The target is an arsenate reductase from Pseudomonadota: MIKIYGIPNCDTVKKARRWLEENQVAYEFIDFKKTPPDKALIEKWLADIPMEVLLNKRGTTWRKLDEAQKVSVENHDAAIALMVDQPSLIKRPIADIDGHYHAGFQIVDYESFFRK

The starting design is a 73-residue minibinder: QELTEEEYEDLLVKKYLYPILERLYEYQQNPNLSEPIYMTEEQYEVFEKHGLDFSEMHSDFVFESEEERRRRQ

Predicted structure:
Amino acid sequence: MIKIYGIPNCDTVKKARRWLEENQVAYEFIDFKKTPPDKALIEKWLADIPMEVLLNKRGTTWRKLDEAQKVSVENHDAAIALMVDQPSLIKRPIADIDGHYHAGFQIVDYESFFRK
Amino acid sequence: QELTEEEYEDLLVKKYLYPILERLYEYQQNPNLSEPIYMTEEQYEVFEKHGLDFSEMHSDFVFESEEERRRRQ
């Protein structure tokens, strides 16, 4: 059971989906913008993905935050709340591989996960 | 108000936008390409002023001054 979370127009998400399709890996796609993750889901991801990886500080959504918002993410629950409010801050795609979560897309990682 | 100012800003948008779109296309075509997209502070400000938002299309940027861009190139 494979799920991919992300934003469909994102180049990295498109790469991951293309790889899965070309390698005949069945998956369900879950659009962050249409079905935003709630706190409980983000907490599940954090079991496998460190906050410093999950919270993307390298994009334009982060750049638009004011300084108070940027400082607030030092608080764990505030960081989760911010990601719930602005899903574009979440590192994408998120892969759910039988209840184990991974952030981002690298070919070597996906080959490790899905090829024998 | 002034059409010439608006025409100048339209040209700036095109000048700054096309390199970003080209990089986005390259990233989509090459699964091994993972470098950030570089954006100058002036480019960012022009895009913000004109409501151009890349947050859904790409998530890994480096924001630099024009001087930093010259050194990198």

The site on the target is rich in positive charge, including Lys15, Lys33, Arg58, Arg63, Lys64 and Arg92. The binder's first helix meets target Asp11, a loop follows the backbone around target Cys10, and a strand and the second helix cover target Thr60 and Arg63. All structures and binding effects here come from prediction, not laboratory measurement. Each trial mutates the baseline, the best design so far.

## Trial 1: Ser55, Asp60 and Phe61

The binder gets glycine in place of Ser55, serine in place of Asp60 and tyrosine in place of Phe61. Ser55's backbone bonds to target Arg92, Asp60 forms a salt bridge with target Arg58, and Phe61 covers target Gly59 and Thr60.

The variant ranks worse. The salt bridge becomes a hydrogen bond and the ring loses Gly59, either of which could contribute.

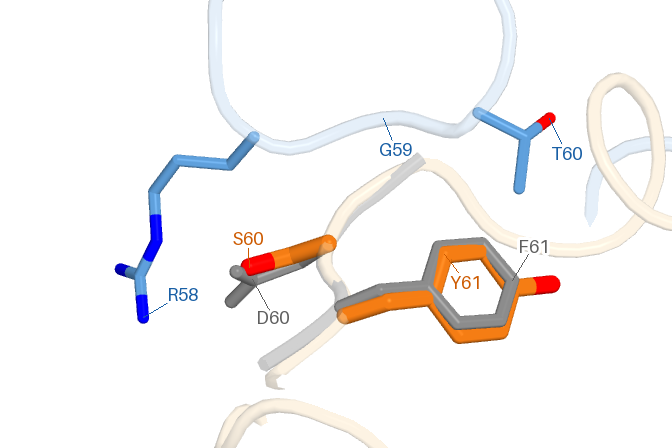
Tyrosine and serine replacing binder Phe61 and Asp60 near target Arg58, Gly59 and Thr60, with old side chains gray, new ones orange and target residues blue. Throughout, dashed lines are the polar contacts of just the one model drawn; the description keeps to bonds found in a majority of the models.

## Trial 2: Phe63

Glutamate goes in place of Phe63, a binder strand residue resting against target Thr60 and Arg63.

Computed binding goes down sharply, and the binder cannot be placed reliably. An acid beside arginine looks attractive, but the ring's broad surface probably matters more.

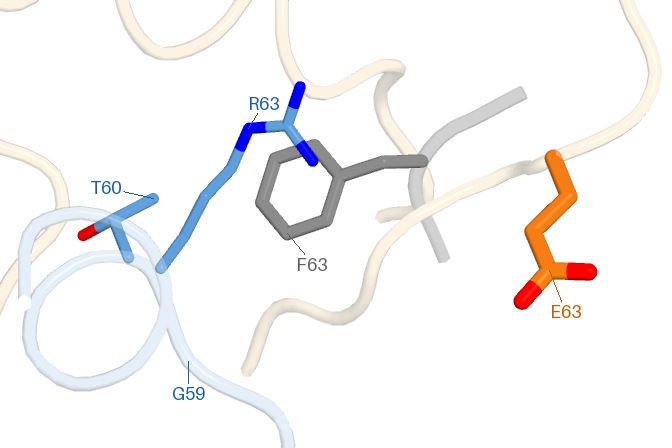
Glutamate replacing binder Phe63, overlaid on the baseline pose near target Gly59, Thr60 and Arg63.

## Trial 3: Leu24, Pro36 and Phe63

The binder takes lysine in place of Leu24, leucine in place of Pro36 and serine in place of Phe63. The first two graze target Asp11 and Arg58, respectively, while Phe63 covers target Thr60 and Arg63.

This design ranks far lower, with no dependable binding geometry. Losing the ring is a plausible cause, though the mutations cannot be separated.

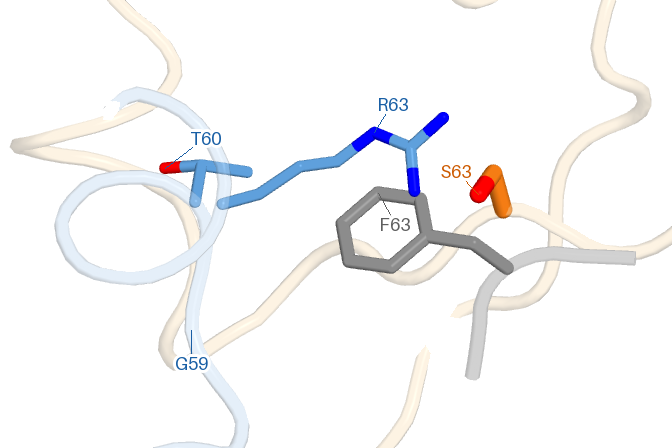
Serine replacing binder Phe63, overlaid on the baseline pose near target Gly59, Thr60 and Arg63.

## Trial 4: Glu48, Glu56 and Met57

The mutations are valine in place of Glu48, tyrosine in place of Glu56 and glutamine in place of Met57. These binder glutamates pair with target Lys64 and Lys33, respectively, and Met57 bonds to target Asp11, backbone to backbone.

The result is a much poorer predicted binder. Its placement is too uncertain for contacts to explain why.

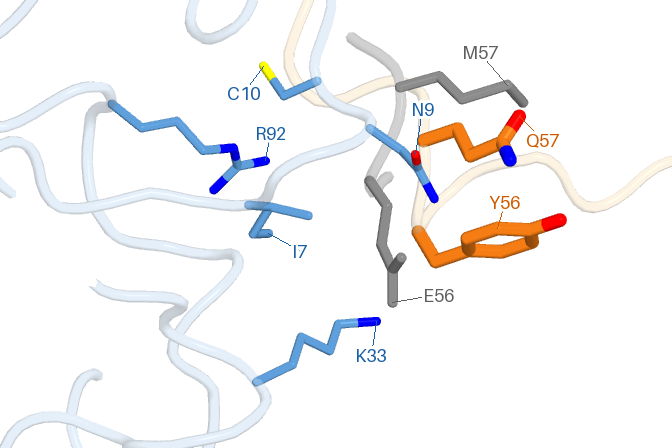
Tyrosine and glutamine replacing binder Glu56 and Met57 near target Ile7, Cys10 and Lys33.

## Trial 5: Phe63

Methionine in place of Phe63 swaps the binder's ring over target Thr60 and Arg63 for a flexible, nonpolar chain.

It ranks far worse. Methionine reaches Arg63 but loses Thr60, suggesting that this spot needs shape as well as hydrophobicity.

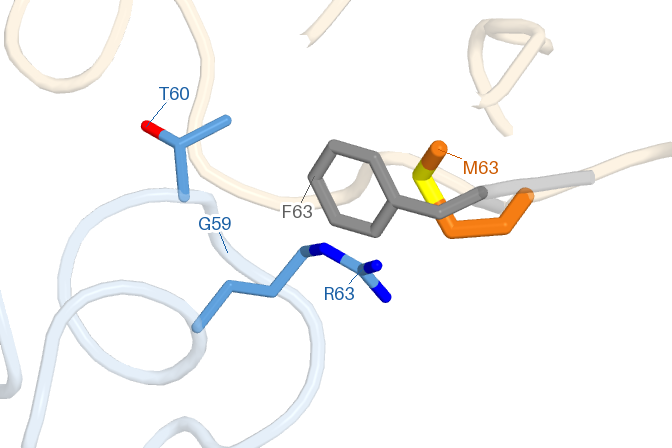
Methionine replacing binder Phe63 near target Gly59, Thr60 and Arg63.

## Trial 6: Leu24, Glu48 and Ser55

The binder receives glutamine in place of both Leu24 and Glu48, and phenylalanine in place of Ser55. Originally, Leu24 brushes target Asp11, Glu48 pairs with target Lys64, and Ser55's backbone bonds to target Arg92.

Together they are expected to hurt badly, and no trustworthy complex emerges. A bulky ring at position 55 might crowd the loop, but it is not tested alone.

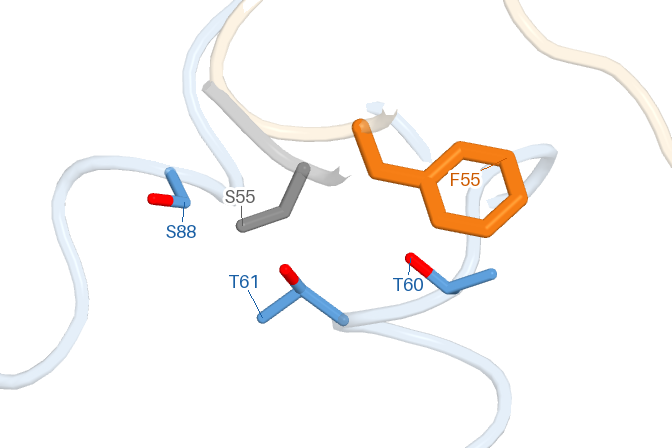
Phenylalanine replacing binder Ser55 near target Thr60, Thr61 and Ser88.

## Trial 7: Tyr44, Glu48 and Phe63

This binder has aspartate in place of Tyr44, tryptophan in place of Glu48 and glutamate in place of Phe63. Both original rings lie against target Thr60 and Arg63, while Glu48 meets target Lys64.

Computed binding drops steeply, leaving the arrangement unresolved. The Phe63 mutation does that alone, so the other two cannot be judged.

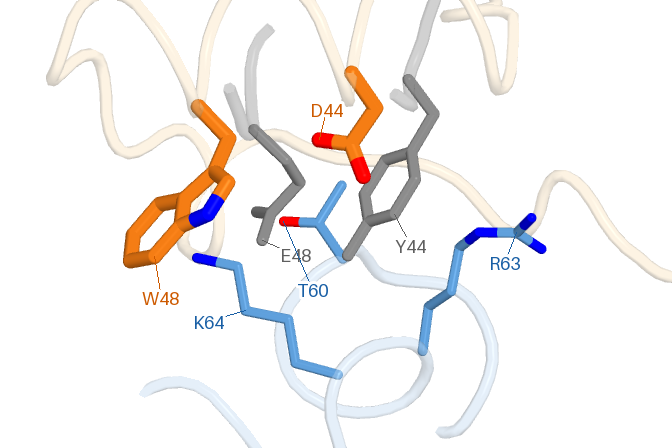
Aspartate and tryptophan replacing binder Tyr44 and Glu48, overlaid on the baseline pose near target Thr60, Arg63 and Lys64.

## Trial 8: Ser59

Alanine goes in place of Ser59, a binder loop residue whose backbone bonds to target Asn56.

The variant ranks far lower. Alanine keeps that bond and touches target Arg92, but other contacts disappear, including binder Glu56's backbone bond to Arg92 and binder Phe61's contact with target Gly59. A polar side chain may help position the loop, although the contacts do not fully explain so large a drop.

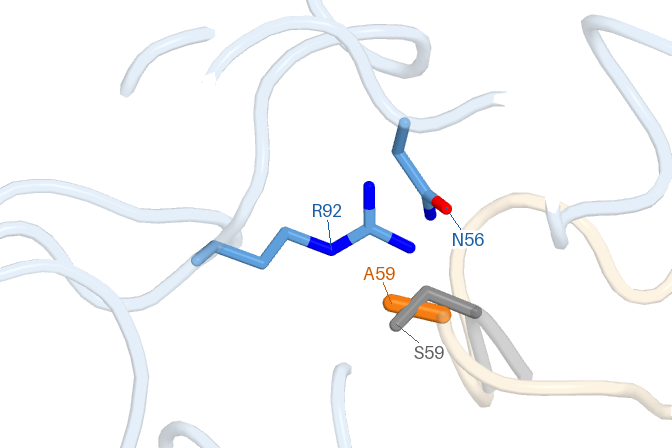
Alanine replacing binder Ser59 near target Asn56 and Arg92.

## Trial 9: Asn32

Glutamate in place of Asn32 adds charge to a binder loop position that only skims target Ile107.

Computed binding stays about level, and the baseline stands. Glutamate is just as peripheral, which probably explains the indifference.

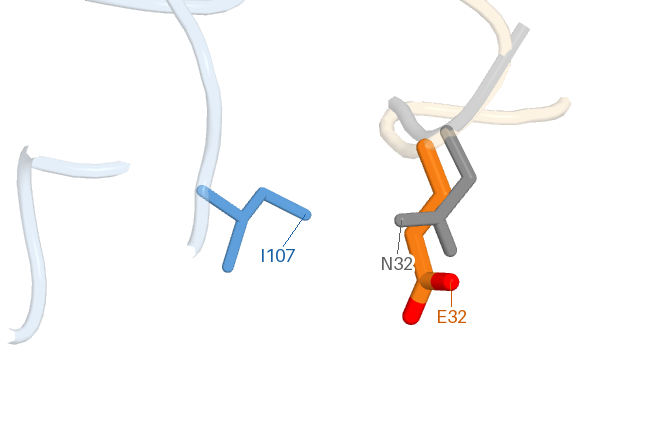
Glutamate replacing binder Asn32 near target Ile107.

## Trial 10: Gln28

The binder's first helix gets alanine in place of Gln28, which leans on target Asp11 and bonds through its backbone to target Arg18.

It ranks about the same and is not kept. The backbone bond survives, and the lost Asp11 contact appears dispensable.

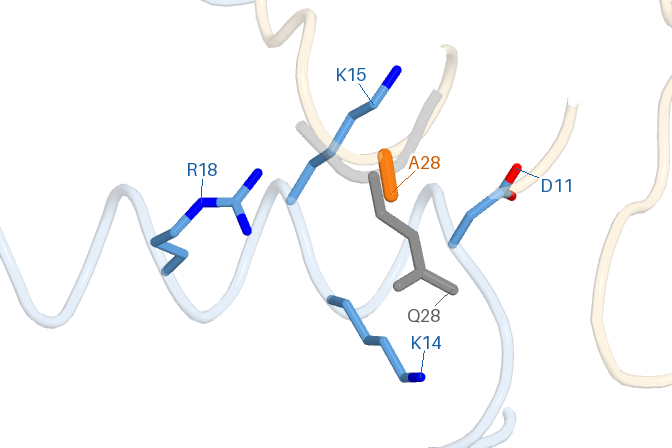
Alanine replacing binder Gln28 near target Asp11, Lys14, Lys15 and Arg18.

## Trial 11: Glu48

Methionine goes in place of Glu48, which extends from the binder's second helix to form a salt bridge with target Lys64.

The ranking hardly moves, so glutamate stays. Methionine still lies along the lysine, suggesting that the charge pairing is optional.

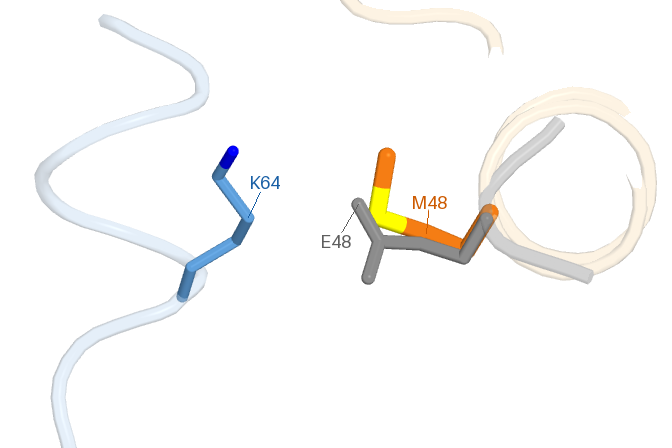
Methionine replacing binder Glu48 beside target Lys64.

## Trial 12: Met57

The binder takes tyrosine in place of Met57, whose backbone bonds to that of target Asp11.

Predicted binding is essentially unchanged, and methionine remains. Tyrosine adds contact with target Asn9 and preserves the backbone bond, probably this position's main contribution.

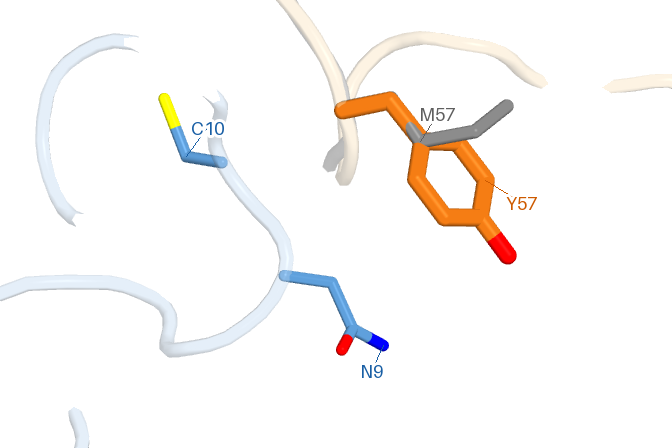
Tyrosine replacing binder Met57 near target Asn9 and Cys10.

## Trial 13: Pro31, Glu48 and His58

Here the binder has serine in place of Pro31, leucine in place of Glu48 and arginine in place of His58. Pro31 touches target Ile107, Glu48 pairs with target Lys64, and His58 hydrogen-bonds to target Asp11.

It is a far poorer predicted binder, with no clear position on the target. Since position 48 tolerates methionine, suspicion falls tentatively on losing proline's rigidity or histidine's fit.

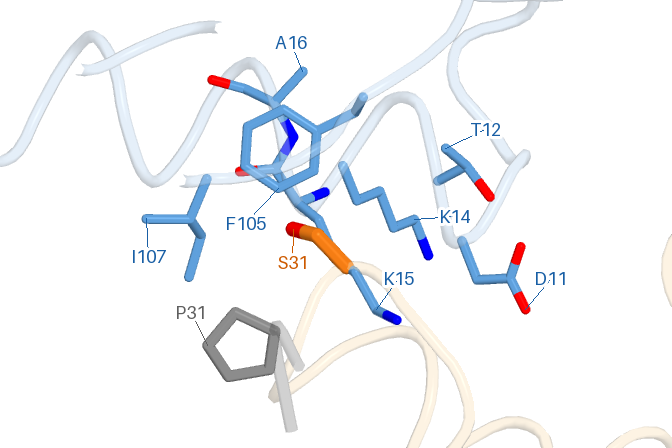
Serine replacing binder Pro31, overlaid on the baseline pose near target Lys15, Phe105 and Ile107.

## Trial 14: Gln28, His58 and Phe61

The binder mutations are methionine in place of Gln28, phenylalanine in place of His58 and tyrosine in place of Phe61. Gln28 and His58 contact target Asp11, while Phe61 covers target Gly59 and Thr60.

This combination ranks much worse, and its modelled interface is unreliable. Phenylalanine cannot supply histidine's hydrogen bond, but Tyr61 also appears in the lower-ranked first trial, so the cause stays open.

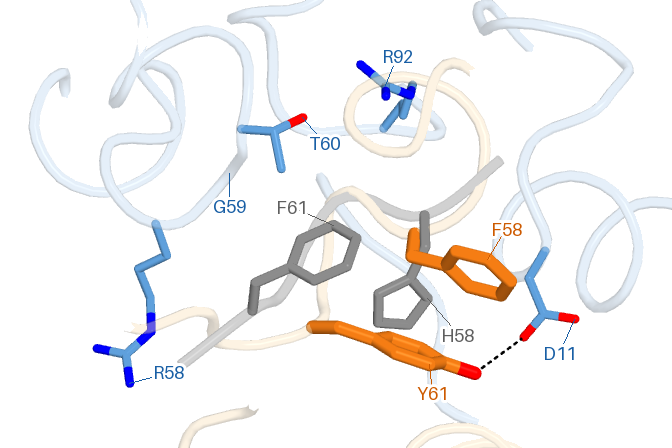
Tyrosine and phenylalanine replacing binder Phe61 and His58 near target Asp11, Arg58 and Thr60.

## Trial 15: Glu56, Ser59 and Phe61

The binder gets tyrosine in place of Glu56, glutamine in place of Ser59 and tryptophan in place of Phe61. Glu56's side chain meets target Ile7 and Lys33, Ser59's backbone bonds to target Asn56, and Phe61 covers target Gly59 and Thr60.

Computed binding goes up, and all three mutations enter the baseline. Tyr56 gives up the salt bridge but rests against Ile7 and Lys33. Gln59 adds contact with target Arg92 and a hydrogen bond to its backbone, while Trp61 preserves the old ring's contacts. Glutamine's reach may help, but no mutation is isolated. Tyr56 also appears in the much poorer fourth trial, so its companions evidently matter.

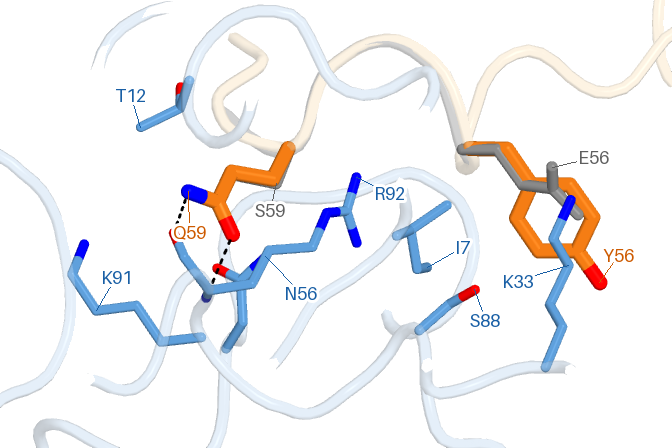
Tyrosine and glutamine replacing binder Glu56 and Ser59 near target Ile7, Lys33, Asn56 and Arg92.

## Trial 16: Pro36

Glutamate goes in place of Pro36, a binder loop residue that scarcely reaches target Arg58.

The design ranks higher and becomes the baseline. Glu36 forms a salt bridge with Arg58, the likely source of the gain. Elsewhere, binder Tyr27 gains hydrogen bonds to target Thr12 and Lys15, while binder Gln28 loses those to target Asn9 and Lys14.

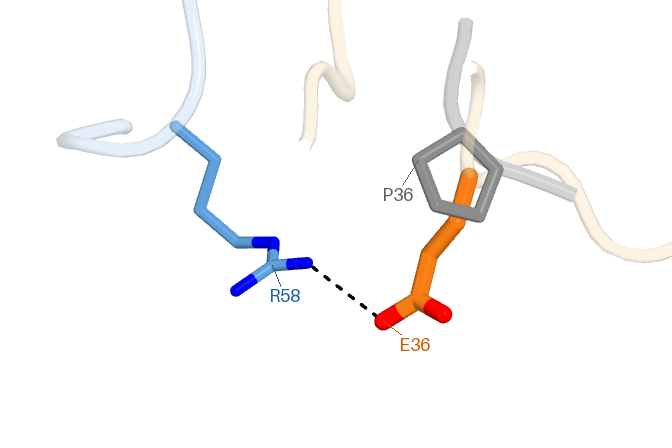
Glutamate replacing binder Pro36 beside target Arg58.

## What the predictions favor

The best design carries Glu36, Tyr56, Gln59 and Trp61, has a confidently predicted interface, and ranks far better than the start: QELTEEEYEDLLVKKYLYPILERLYEYQQNPNLSEEIYMTEEQYEVFEKHGLDFSYMHQDWVFESEEERRRRQ

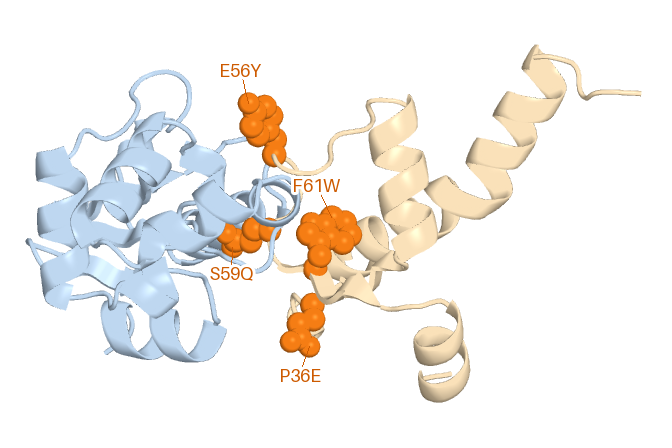
The final complex, with the target pale blue, the binder pale orange and the mutated side chains as orange spheres.

The predictions favor a binder whose residues 55 to 61 hold the site through backbone hydrogen bonds, with aromatic side chains around them. Binder Phe63, over target Thr60 and Arg63, is the clearest preference, and binder Tyr44 shares that patch. Tyrosine at 56, glutamine at 59 and tryptophan at 61 are favored as a set. Acids at binder positions 36 and 60 complement target Arg58, while binder Tyr27 and His58 engage target Asp11.

Binder positions 28, 32, 48 and 57 each tolerate the single mutation tried. Removing the ring at 63 or putting alanine at 59 is expected to hurt greatly. Replacing Ser55 or His58 also looks risky, though that evidence comes only from combined mutations.